The starting design was an antibody Fv modelled against a chromosomal replication initiator DnaA C-terminal domain-containing protein from Bacteria candidate phyla, possibly a single domain of it. All structures and binding outcomes described here were predicted computationally, not measured.

Target sequence: MVSQYYTISVQELKSDSRKKEITLPRQMLMFLAKKYFHWTLEKIGDYFGGKNHASVIYAIENVEKKLKIDDDARHDYQVFSDRLEK

Starting design: VH: QVQLVQSGAEVKKPGASVKVSCKASGYNVTERSIHWVRQAPGQRLEWMGDIYFGDDDIGYNQKFKGRVTITRDTSASTAYMELSSLRSEDTAVYYCARLEERLGPSWGQGTLVTVSS VL: DIVMTQSPLSLPVTPGEPASISCRSRQSLLFLGLTDRLAWYLQKPGQSPQLLIYKASNRFSGVPDRFSGSGSGTDFTLKISRVEAEDVGVYYCFQDLQRPHTFGGGTKLEIK

Co-folded model of the target and the binder:
């Protein structure tokens, strides 16, 4: 679902890559895991290569900010939320 | 090495409460969750809830309708599970567990709680 | 709640023969199209559960390679290529995709 939408491999999404084209989709994944699956910050961090809680909090907050001001982020979120709510 | 040590077996009457402790050692408790799982005689394992020590993120299985309360004392590295308004069907072994994939899970030894008149 | 159904409920096996255990979930356990949040546990008589397989197919460290997991989404299988006497116990599938986390009903493996 997410890897196909962004055209990014599962390995890259779970990697330590700091490239914007990898980092932003990874942050979206963290947000969806929290919002729709109610994963703890611990579980999210462990899934994404052992990221600490501060990094996970930052990622989630960054998505929340982008959803308020960025039309592309809102579009991406709407695509995922429509699939998850069905 | 990771260890989870639970409080001893208890016998209770219907309507009473029980509080089981789970003391963790061998890792930084603030970085991990503790889960509570019970098993009635001859029955499947049943997840009751979990608590993340770092920020008090708690989840409950609604089957228990608010009868379960999970707490922690971070300074004592100890999680607690309290089950109130006990019924005979609450007779079970109660486990605490750290359900970690990377380092592997650790389970407490189990605490038998017997509810009888 | 994600209902998990195992079959068979009882599995008598001759030592040295293979065994296969099925787990089906009512909803997909595939986290966002990426990873199945499905584990297999063995509970030997009188013991706490022990992890065998996580993420549907990953063998936990120290678990013999005669154990393998397969499947994705809603249908999962645990296979034991050559059953040994020490494999006796109850096998559970478990999902941690979402709360409440749920176990299958268990499969009791026994030597006949």

Binder residues are labelled heavy or light, and numbering runs sequentially along each chain rather than following an antibody scheme.

The light chain covered a largely hydrophobic surface. In CDR-L1, light Phe31 sat among target Ala33, Phe37, Trp39 and Tyr47, with light Leu32 and Leu34 on nonpolar residues nearby. In CDR-L3, light Leu97 lay against target Phe37, and light Asp96 formed a salt bridge with target Lys43.

The heavy chain met a more polar region. Heavy Arg32, Ser33 and Tyr52 gathered around target Glu42, while salt bridges joined heavy Arg32 to target Asp46 and heavy Asp57 to target Lys34. Each candidate was made from, and compared with, the best design so far, called the parent sequence.

## Candidate 1: light F31T

With light F31T, predicted affinity decreased. The phenyl ring had packed against target Ala33, Phe37, Trp39 and Tyr47, whereas the threonine variant could not be placed reliably on the target. A short, partly polar side chain probably could not replace a broad ring among these aromatic neighbours. The parent sequence was kept.

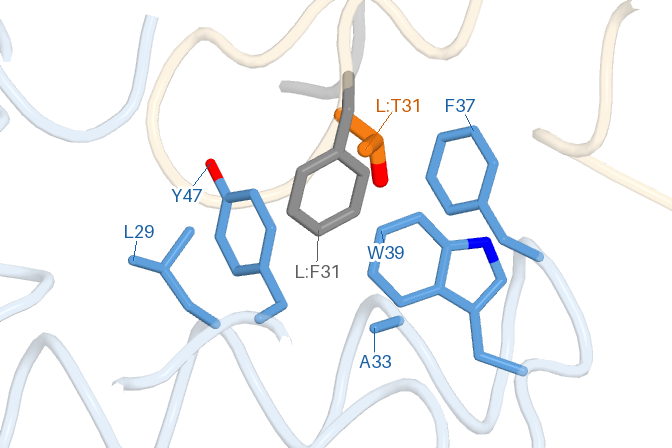
Light F31T laid onto the parent's pose near target Ala33, Phe37, Trp39 and Tyr47, with the old side chain in gray, the new one in orange and target residues in blue. Throughout, dashed lines are the polar contacts of just the one model drawn; the description keeps to bonds found in a majority of the models.

## Candidate 2: heavy S33N

Heavy S33N, in CDR-H1, was predicted to be damaging and was dropped. Serine had hydrogen-bonded to target Glu42 through both backbone and side chain. Asparagine can also form hydrogen bonds, but its amide may have suited the local geometry less well. No dependable binding mode emerged against which to check this.

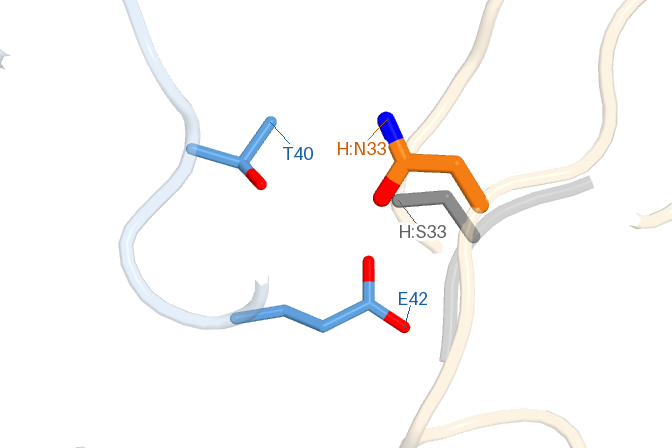
Heavy S33N beside target Thr40 and Glu42.

## Candidate 3: heavy L103F and light T35V/D36N

The modelled interaction got weaker when heavy L103F was combined with light T35V/D36N, so none was retained. Light Thr35 had packed against target Tyr47 and hydrogen-bonded to it, while the other two positions had no stable contact. Valine has threonine's shape without its hydroxyl, which suggests one possible cost, but the variant's placement was uncertain and the mutations were not separated.

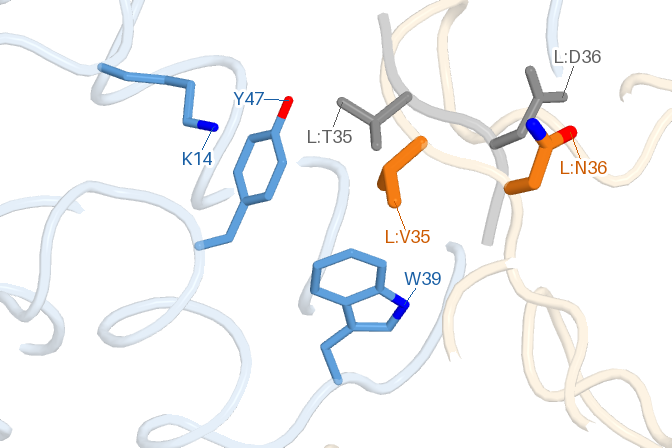
Light T35V/D36N with target Lys14, Trp39 and Tyr47.

## Candidate 4: light F31M

Light F31M lowered predicted affinity, and phenylalanine stayed. Methionine is hydrophobic and fairly large, yet it gave no well-defined complex. Hydrophobicity alone therefore seemed insufficient beside target Phe37, Trp39 and Tyr47, where a flexible chain cannot offer the flat face and edges of a ring.

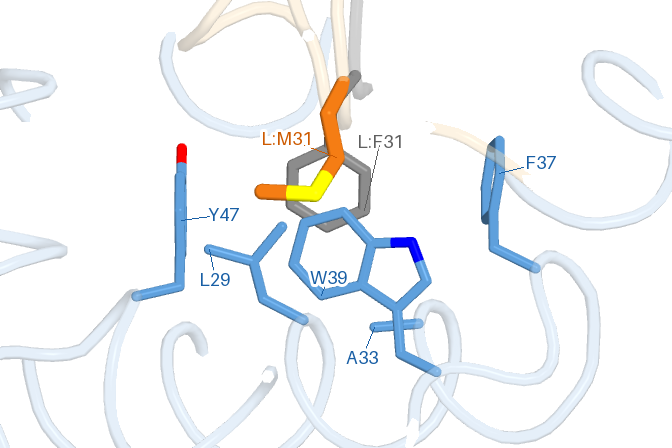
Light F31M superimposed on the parent's pose, among target Ala33, Phe37, Trp39 and Tyr47.

## Candidate 5: heavy D57T and light F31L/R37W

Heavy D57T together with light F31L/R37W was predicted to be damaging and was discarded. The set removed the heavy chain's charged partner for target Lys34, took the ring from light position 31, and put a bulky indole where light Arg37 had rested on target Trp39. Any of these could have contributed, and the new contacts could not be established.

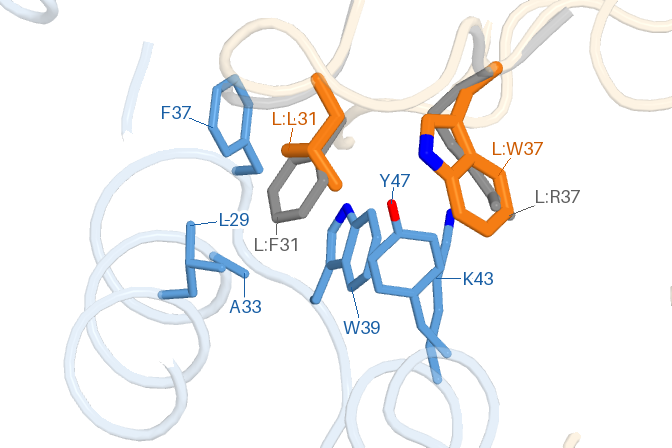
Light F31L/R37W near target Phe37, Trp39, Lys43 and Tyr47.

## Candidate 6: heavy S33D/Y52R/D55Y

Predicted affinity decreased for heavy S33D/Y52R/D55Y, leaving the parent sequence unchanged. Heavy Ser33 had bonded to target Glu42, heavy Tyr52 had packed against target Glu42 and His53 while hydrogen-bonding to the latter, and heavy Asp55 had only grazed target Leu41. Loss of the tyrosine ring was one plausible cause, but without a trustworthy pose or single mutants the effect could not be assigned.

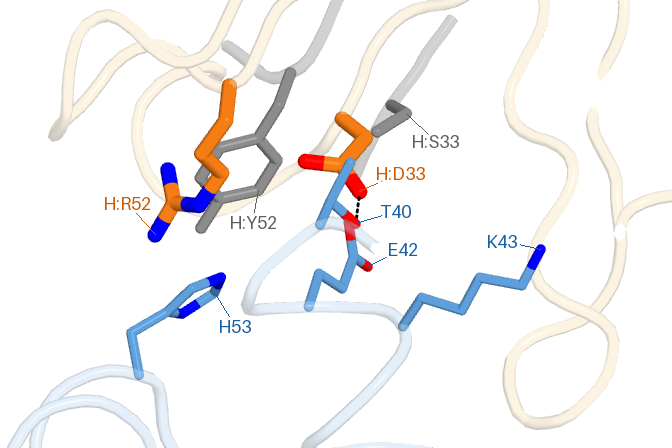
Heavy S33D/Y52R with target Thr40, Glu42, Lys43 and His53.

## Candidate 7: light G33E

Light G33E weakened the modelled interaction and was not kept. This CDR-L1 glycine had merely brushed target Met1, so its contacts did not explain the result, and the variant had no clear placement. Glycine permits backbone conformations that other residues resist, and it may have helped shape the loop between light Leu32 and Leu34.

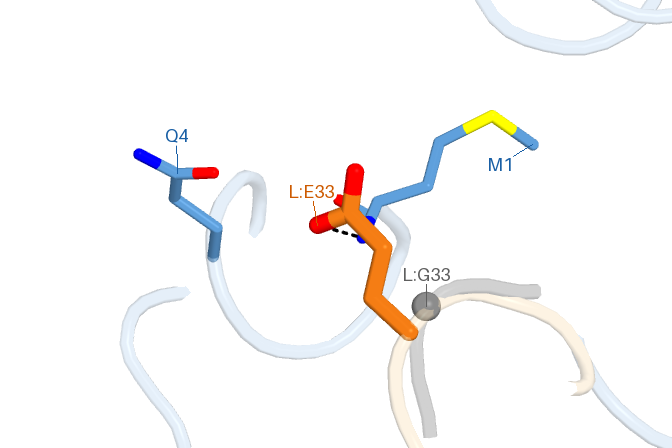
Light G33E near target Met1 and Gln4.

## Candidate 8: heavy R32Y/D57L and light L97M

Combining heavy R32Y/D57L with light L97M decreased predicted affinity, and the parent sequence stood. The heavy mutations removed the charges that had paired with target Asp46 and Lys34, while the light mutation altered a side chain lying on target Phe37. The complex was too uncertain to show whether electrostatics or packing mattered more.

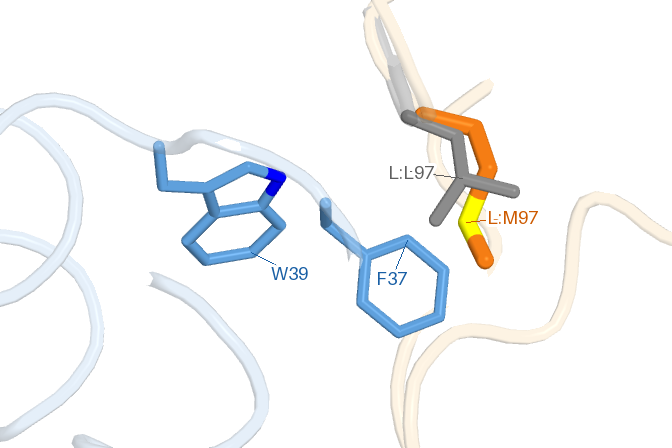
Light L97M laid onto the parent's pose beside target Phe37 and Trp39.

## Candidate 9: heavy D57S

On its own, heavy D57S was predicted to be damaging, so aspartate remained. This CDR-H2 residue had formed a salt bridge with target Lys34, which neutral serine cannot do. The negative charge may have helped position this particular parent, although the variant gave no reliable structure to show that the bridge itself was responsible.

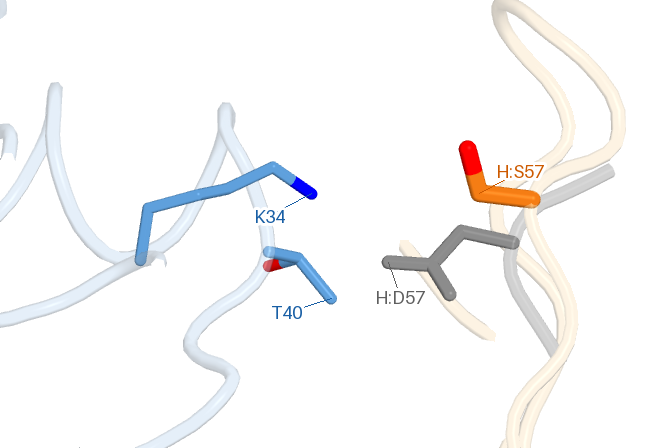
Heavy D57S with target Lys34 and Thr40.

## Candidate 10: heavy E31Q and light D96Q/L97P

The modelled interaction became weaker with heavy E31Q and light D96Q/L97P, and the set was dropped. Heavy Glu31 had made only marginal contact. Light Asp96, however, had paired with target Lys43, and light Leu97 had made a backbone hydrogen bond to target Trp39. Glutamine lacks the charge, and proline constrains the backbone and lacks an amide hydrogen. Either might have disturbed CDR-L3, but the variant's contacts remained unresolved.

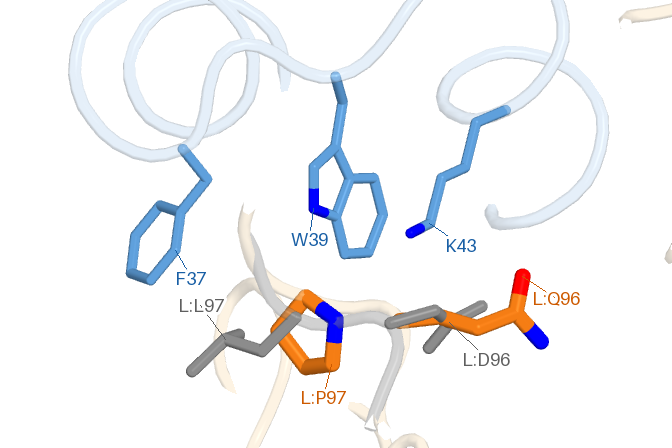
Light D96Q/L97P overlaid on the parent's pose, with target Phe37, Trp39 and Lys43.

## Candidate 11: heavy I58T/E100D and light P100E

Predicted affinity increased greatly with heavy I58T/E100D and light P100E, and this candidate became the parent sequence. Heavy Glu100, in CDR-H3, had been close to the like charges of target Glu42 and Asp46. The shorter aspartate made no persistent contact in this model, and the other two positions made none before or after.

Elsewhere, light Phe31 reached target Phe48, light Gln98 packed against target Phe37, and light Arg99 formed a backbone-to-backbone hydrogen bond with that same residue. The bridge from heavy Asp57 to target Lys34 was lost, as was the contact of light Leu34 with target Leu29. Reduced repulsion or altered loop shapes may have reseated the Fv, but no single mutation could be credited.

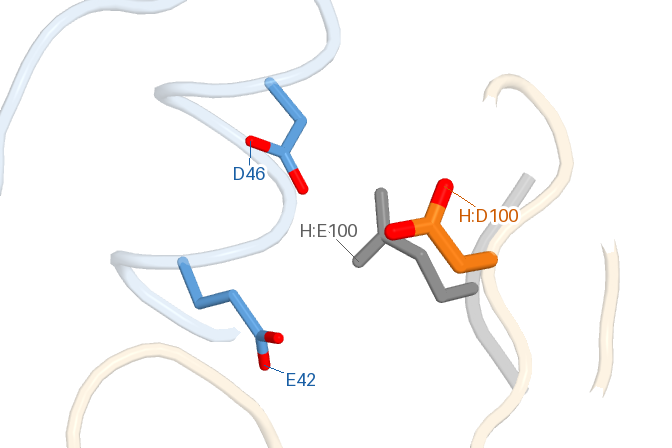
Heavy E100D beside target Glu42 and Asp46.

## Candidate 12: light F31I/D96H

Light F31I/D96H was predicted to be severely damaging and was rejected. It removed both the ring that contacted the target's aromatic cluster, now including Phe48, and the carboxylate paired with target Lys43. No convincing complex remained, perhaps because two light-chain loops lost attachment points at once.

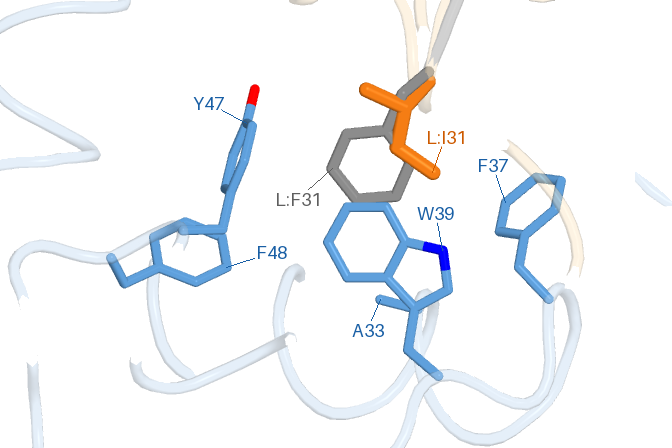
Light F31I among target Ala33, Phe37, Trp39, Tyr47 and Phe48.

## Candidate 13: light Q98L

The modelled interaction got stronger with light Q98L, which was carried forward. Both glutamine and leucine packed against target Phe37 from CDR-L3. No new contact appeared, and light Phe31 even lost touch with target Phe48. The gain probably reflected a better match at an existing contact, since a nonpolar side chain can cover a phenyl ring without the cost of desolvating an amide.

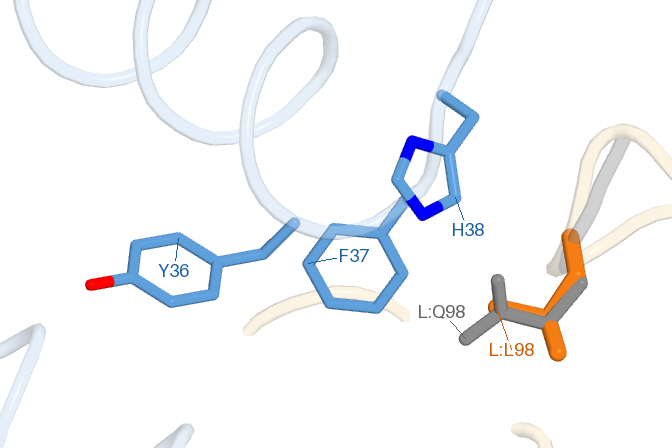
Light Q98L with target Tyr36, Phe37 and His38.

## Candidate 14: heavy S33D and light R37M

Heavy S33D paired with light R37M was predicted to be advantageous, and both entered the parent sequence. Light Met37 preserved the packing on target Trp39 while removing a positive charge near target Lys43. Heavy Asp33 kept the backbone hydrogen bond to target Glu42, gained a hydrogen bond to target Thr40 and packed against both, despite bringing two acids together. Heavy Glu31 also settled against target His53, and heavy Tyr52 against target Thr40 and Leu41.

Relief of repulsion on the light chain and closer packing on the heavy chain were both plausible explanations. Heavy S33D had also been part of candidate 6, with different companions and the opposite outcome, so its own contribution remained unknown.

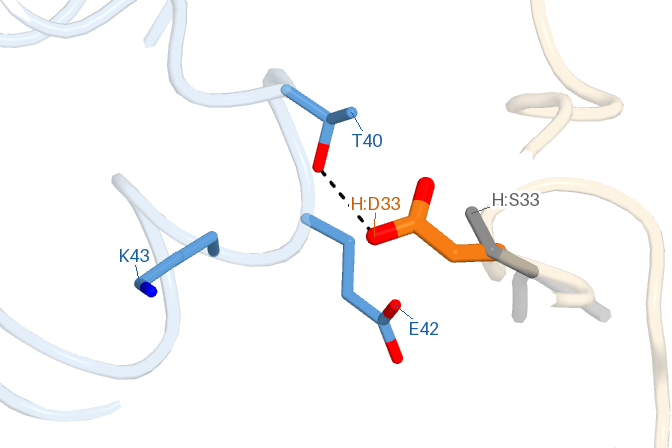
Heavy S33D near target Thr40, Glu42 and Lys43.

## Candidate 15: heavy D100T

Heavy D100T was predicted to be tolerated, with essentially no change, and was not adopted. In the current parent, heavy Asp100 lay near target Glu42 and Asp46. Threonine removed that like-charge pairing and only skimmed target Asp46. Heavy Arg98 gained a salt bridge to target Glu42, but heavy Arg32 lost its bridge to target Asp46 and light Arg99 its packing on target Thr40. These changes may have cancelled out.

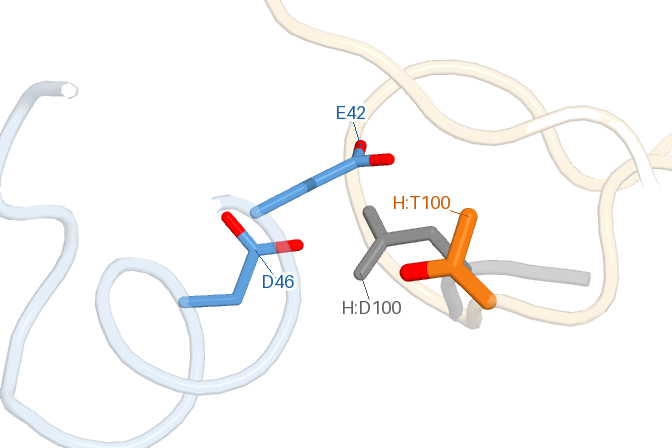
Heavy D100T with target Glu42 and Asp46.

## Candidate 16: light F31I

Predicted affinity decreased sharply with light F31I alone, and the parent sequence was retained. Phenylalanine in this parent touched target Ala33, Phe37, Trp39, Tyr47 and Phe48, of which isoleucine reached only Phe37 and Trp39. Light Leu32 also came away from target Leu29 and Phe37, and heavy Glu31 from target His53, although light Leu34 picked up target Leu29. The ring thus appeared both to fill its own site and to support its neighbour's packing.

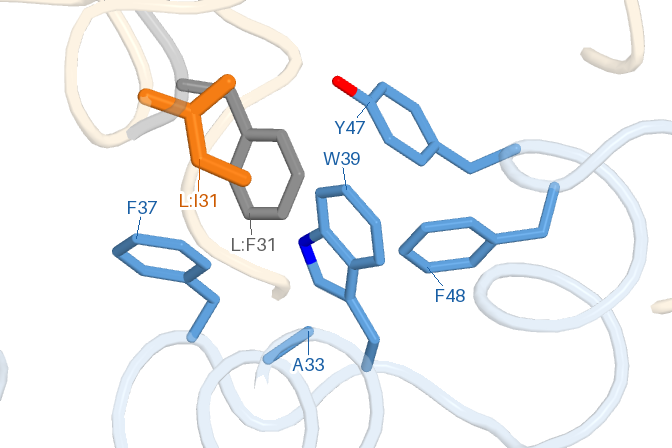
Light F31I beside target Ala33, Phe37, Trp39, Tyr47 and Phe48.

## Candidate 17: heavy D55F

Heavy D55F left predicted affinity about the same, so the parent sequence stayed. Aspartate had scarcely reached target Leu41 from CDR-H2, whereas phenylalanine packed against target Leu41, His53 and Ile57. The added packing brought no clear benefit, and the contacts did not explain why.

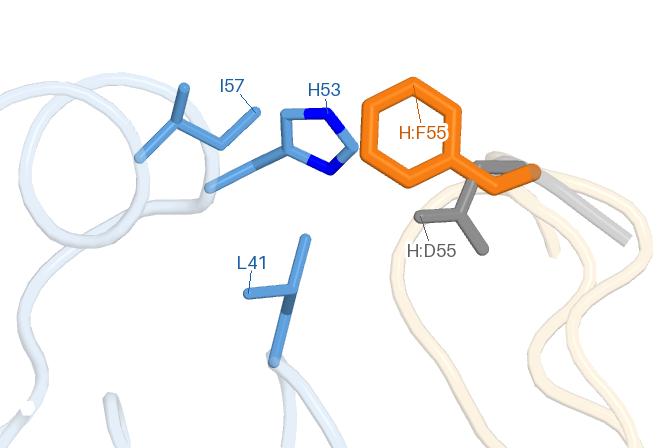
Heavy D55F with target Leu41, His53 and Ile57.

## The final design and the target's preferences

The best design was candidate 14, carrying heavy S33D/I58T/E100D and light R37M/Q98L/P100E. Its modelled interaction was far stronger than that of the starting design, and its interface was predicted with confidence.

Final design: VH: QVQLVQSGAEVKKPGASVKVSCKASGYNVTERDIHWVRQAPGQRLEWMGDIYFGDDDTGYNQKFKGRVTITRDTSASTAYMELSSLRSEDTAVYYCARLDERLGPSWGQGTLVTVSS VL: DIVMTQSPLSLPVTPGEPASISCRSRQSLLFLGLTDMLAWYLQKPGQSPQLLIYKASNRFSGVPDRFSGSGSGTDFTLKISRVEAEDVGVYYCFQDLLREHTFGGGTKLEIK

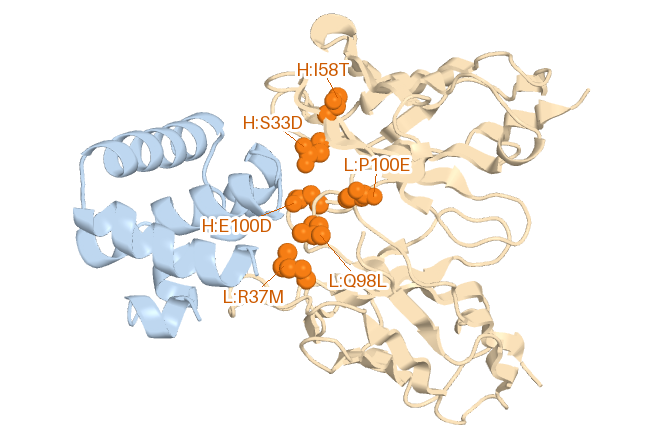
The whole final complex, with the target in pale blue, the binder in pale orange and side chains that differ from the start as orange spheres.

Above all, the predictions favored phenylalanine at light position 31, facing target Phe37, Trp39 and Tyr47. Threonine, methionine and isoleucine each lowered predicted affinity, and other aromatics were not tried. Around this ring, the favored design had leucines at light positions 32, 34, 97 and 98 and methionine at light 37. Light Thr35 supplied a hydroxyl for target Tyr47, and light Asp96 a negative charge for target Lys43.

On the polar side, the predictions favored a design with hydrogen-bonding residues at heavy positions 33 and 52, addressing target Thr40, Glu42 and His53. Heavy Arg32 and Arg102 supplied positive charge for target Asp46, and heavy Asp57 again bridged to target Lys34. At heavy position 100, the short aspartate and threonine performed alike.

The models argued against replacing the ring of light Phe31, putting glutamate at light 33 or asparagine at heavy 33, and exchanging heavy Asp57 for serine. They also gave no reason to add hydrophobic bulk indiscriminately: a nonpolar side chain raised predicted affinity at light 98, against target Phe37, but made no clear difference at heavy 55.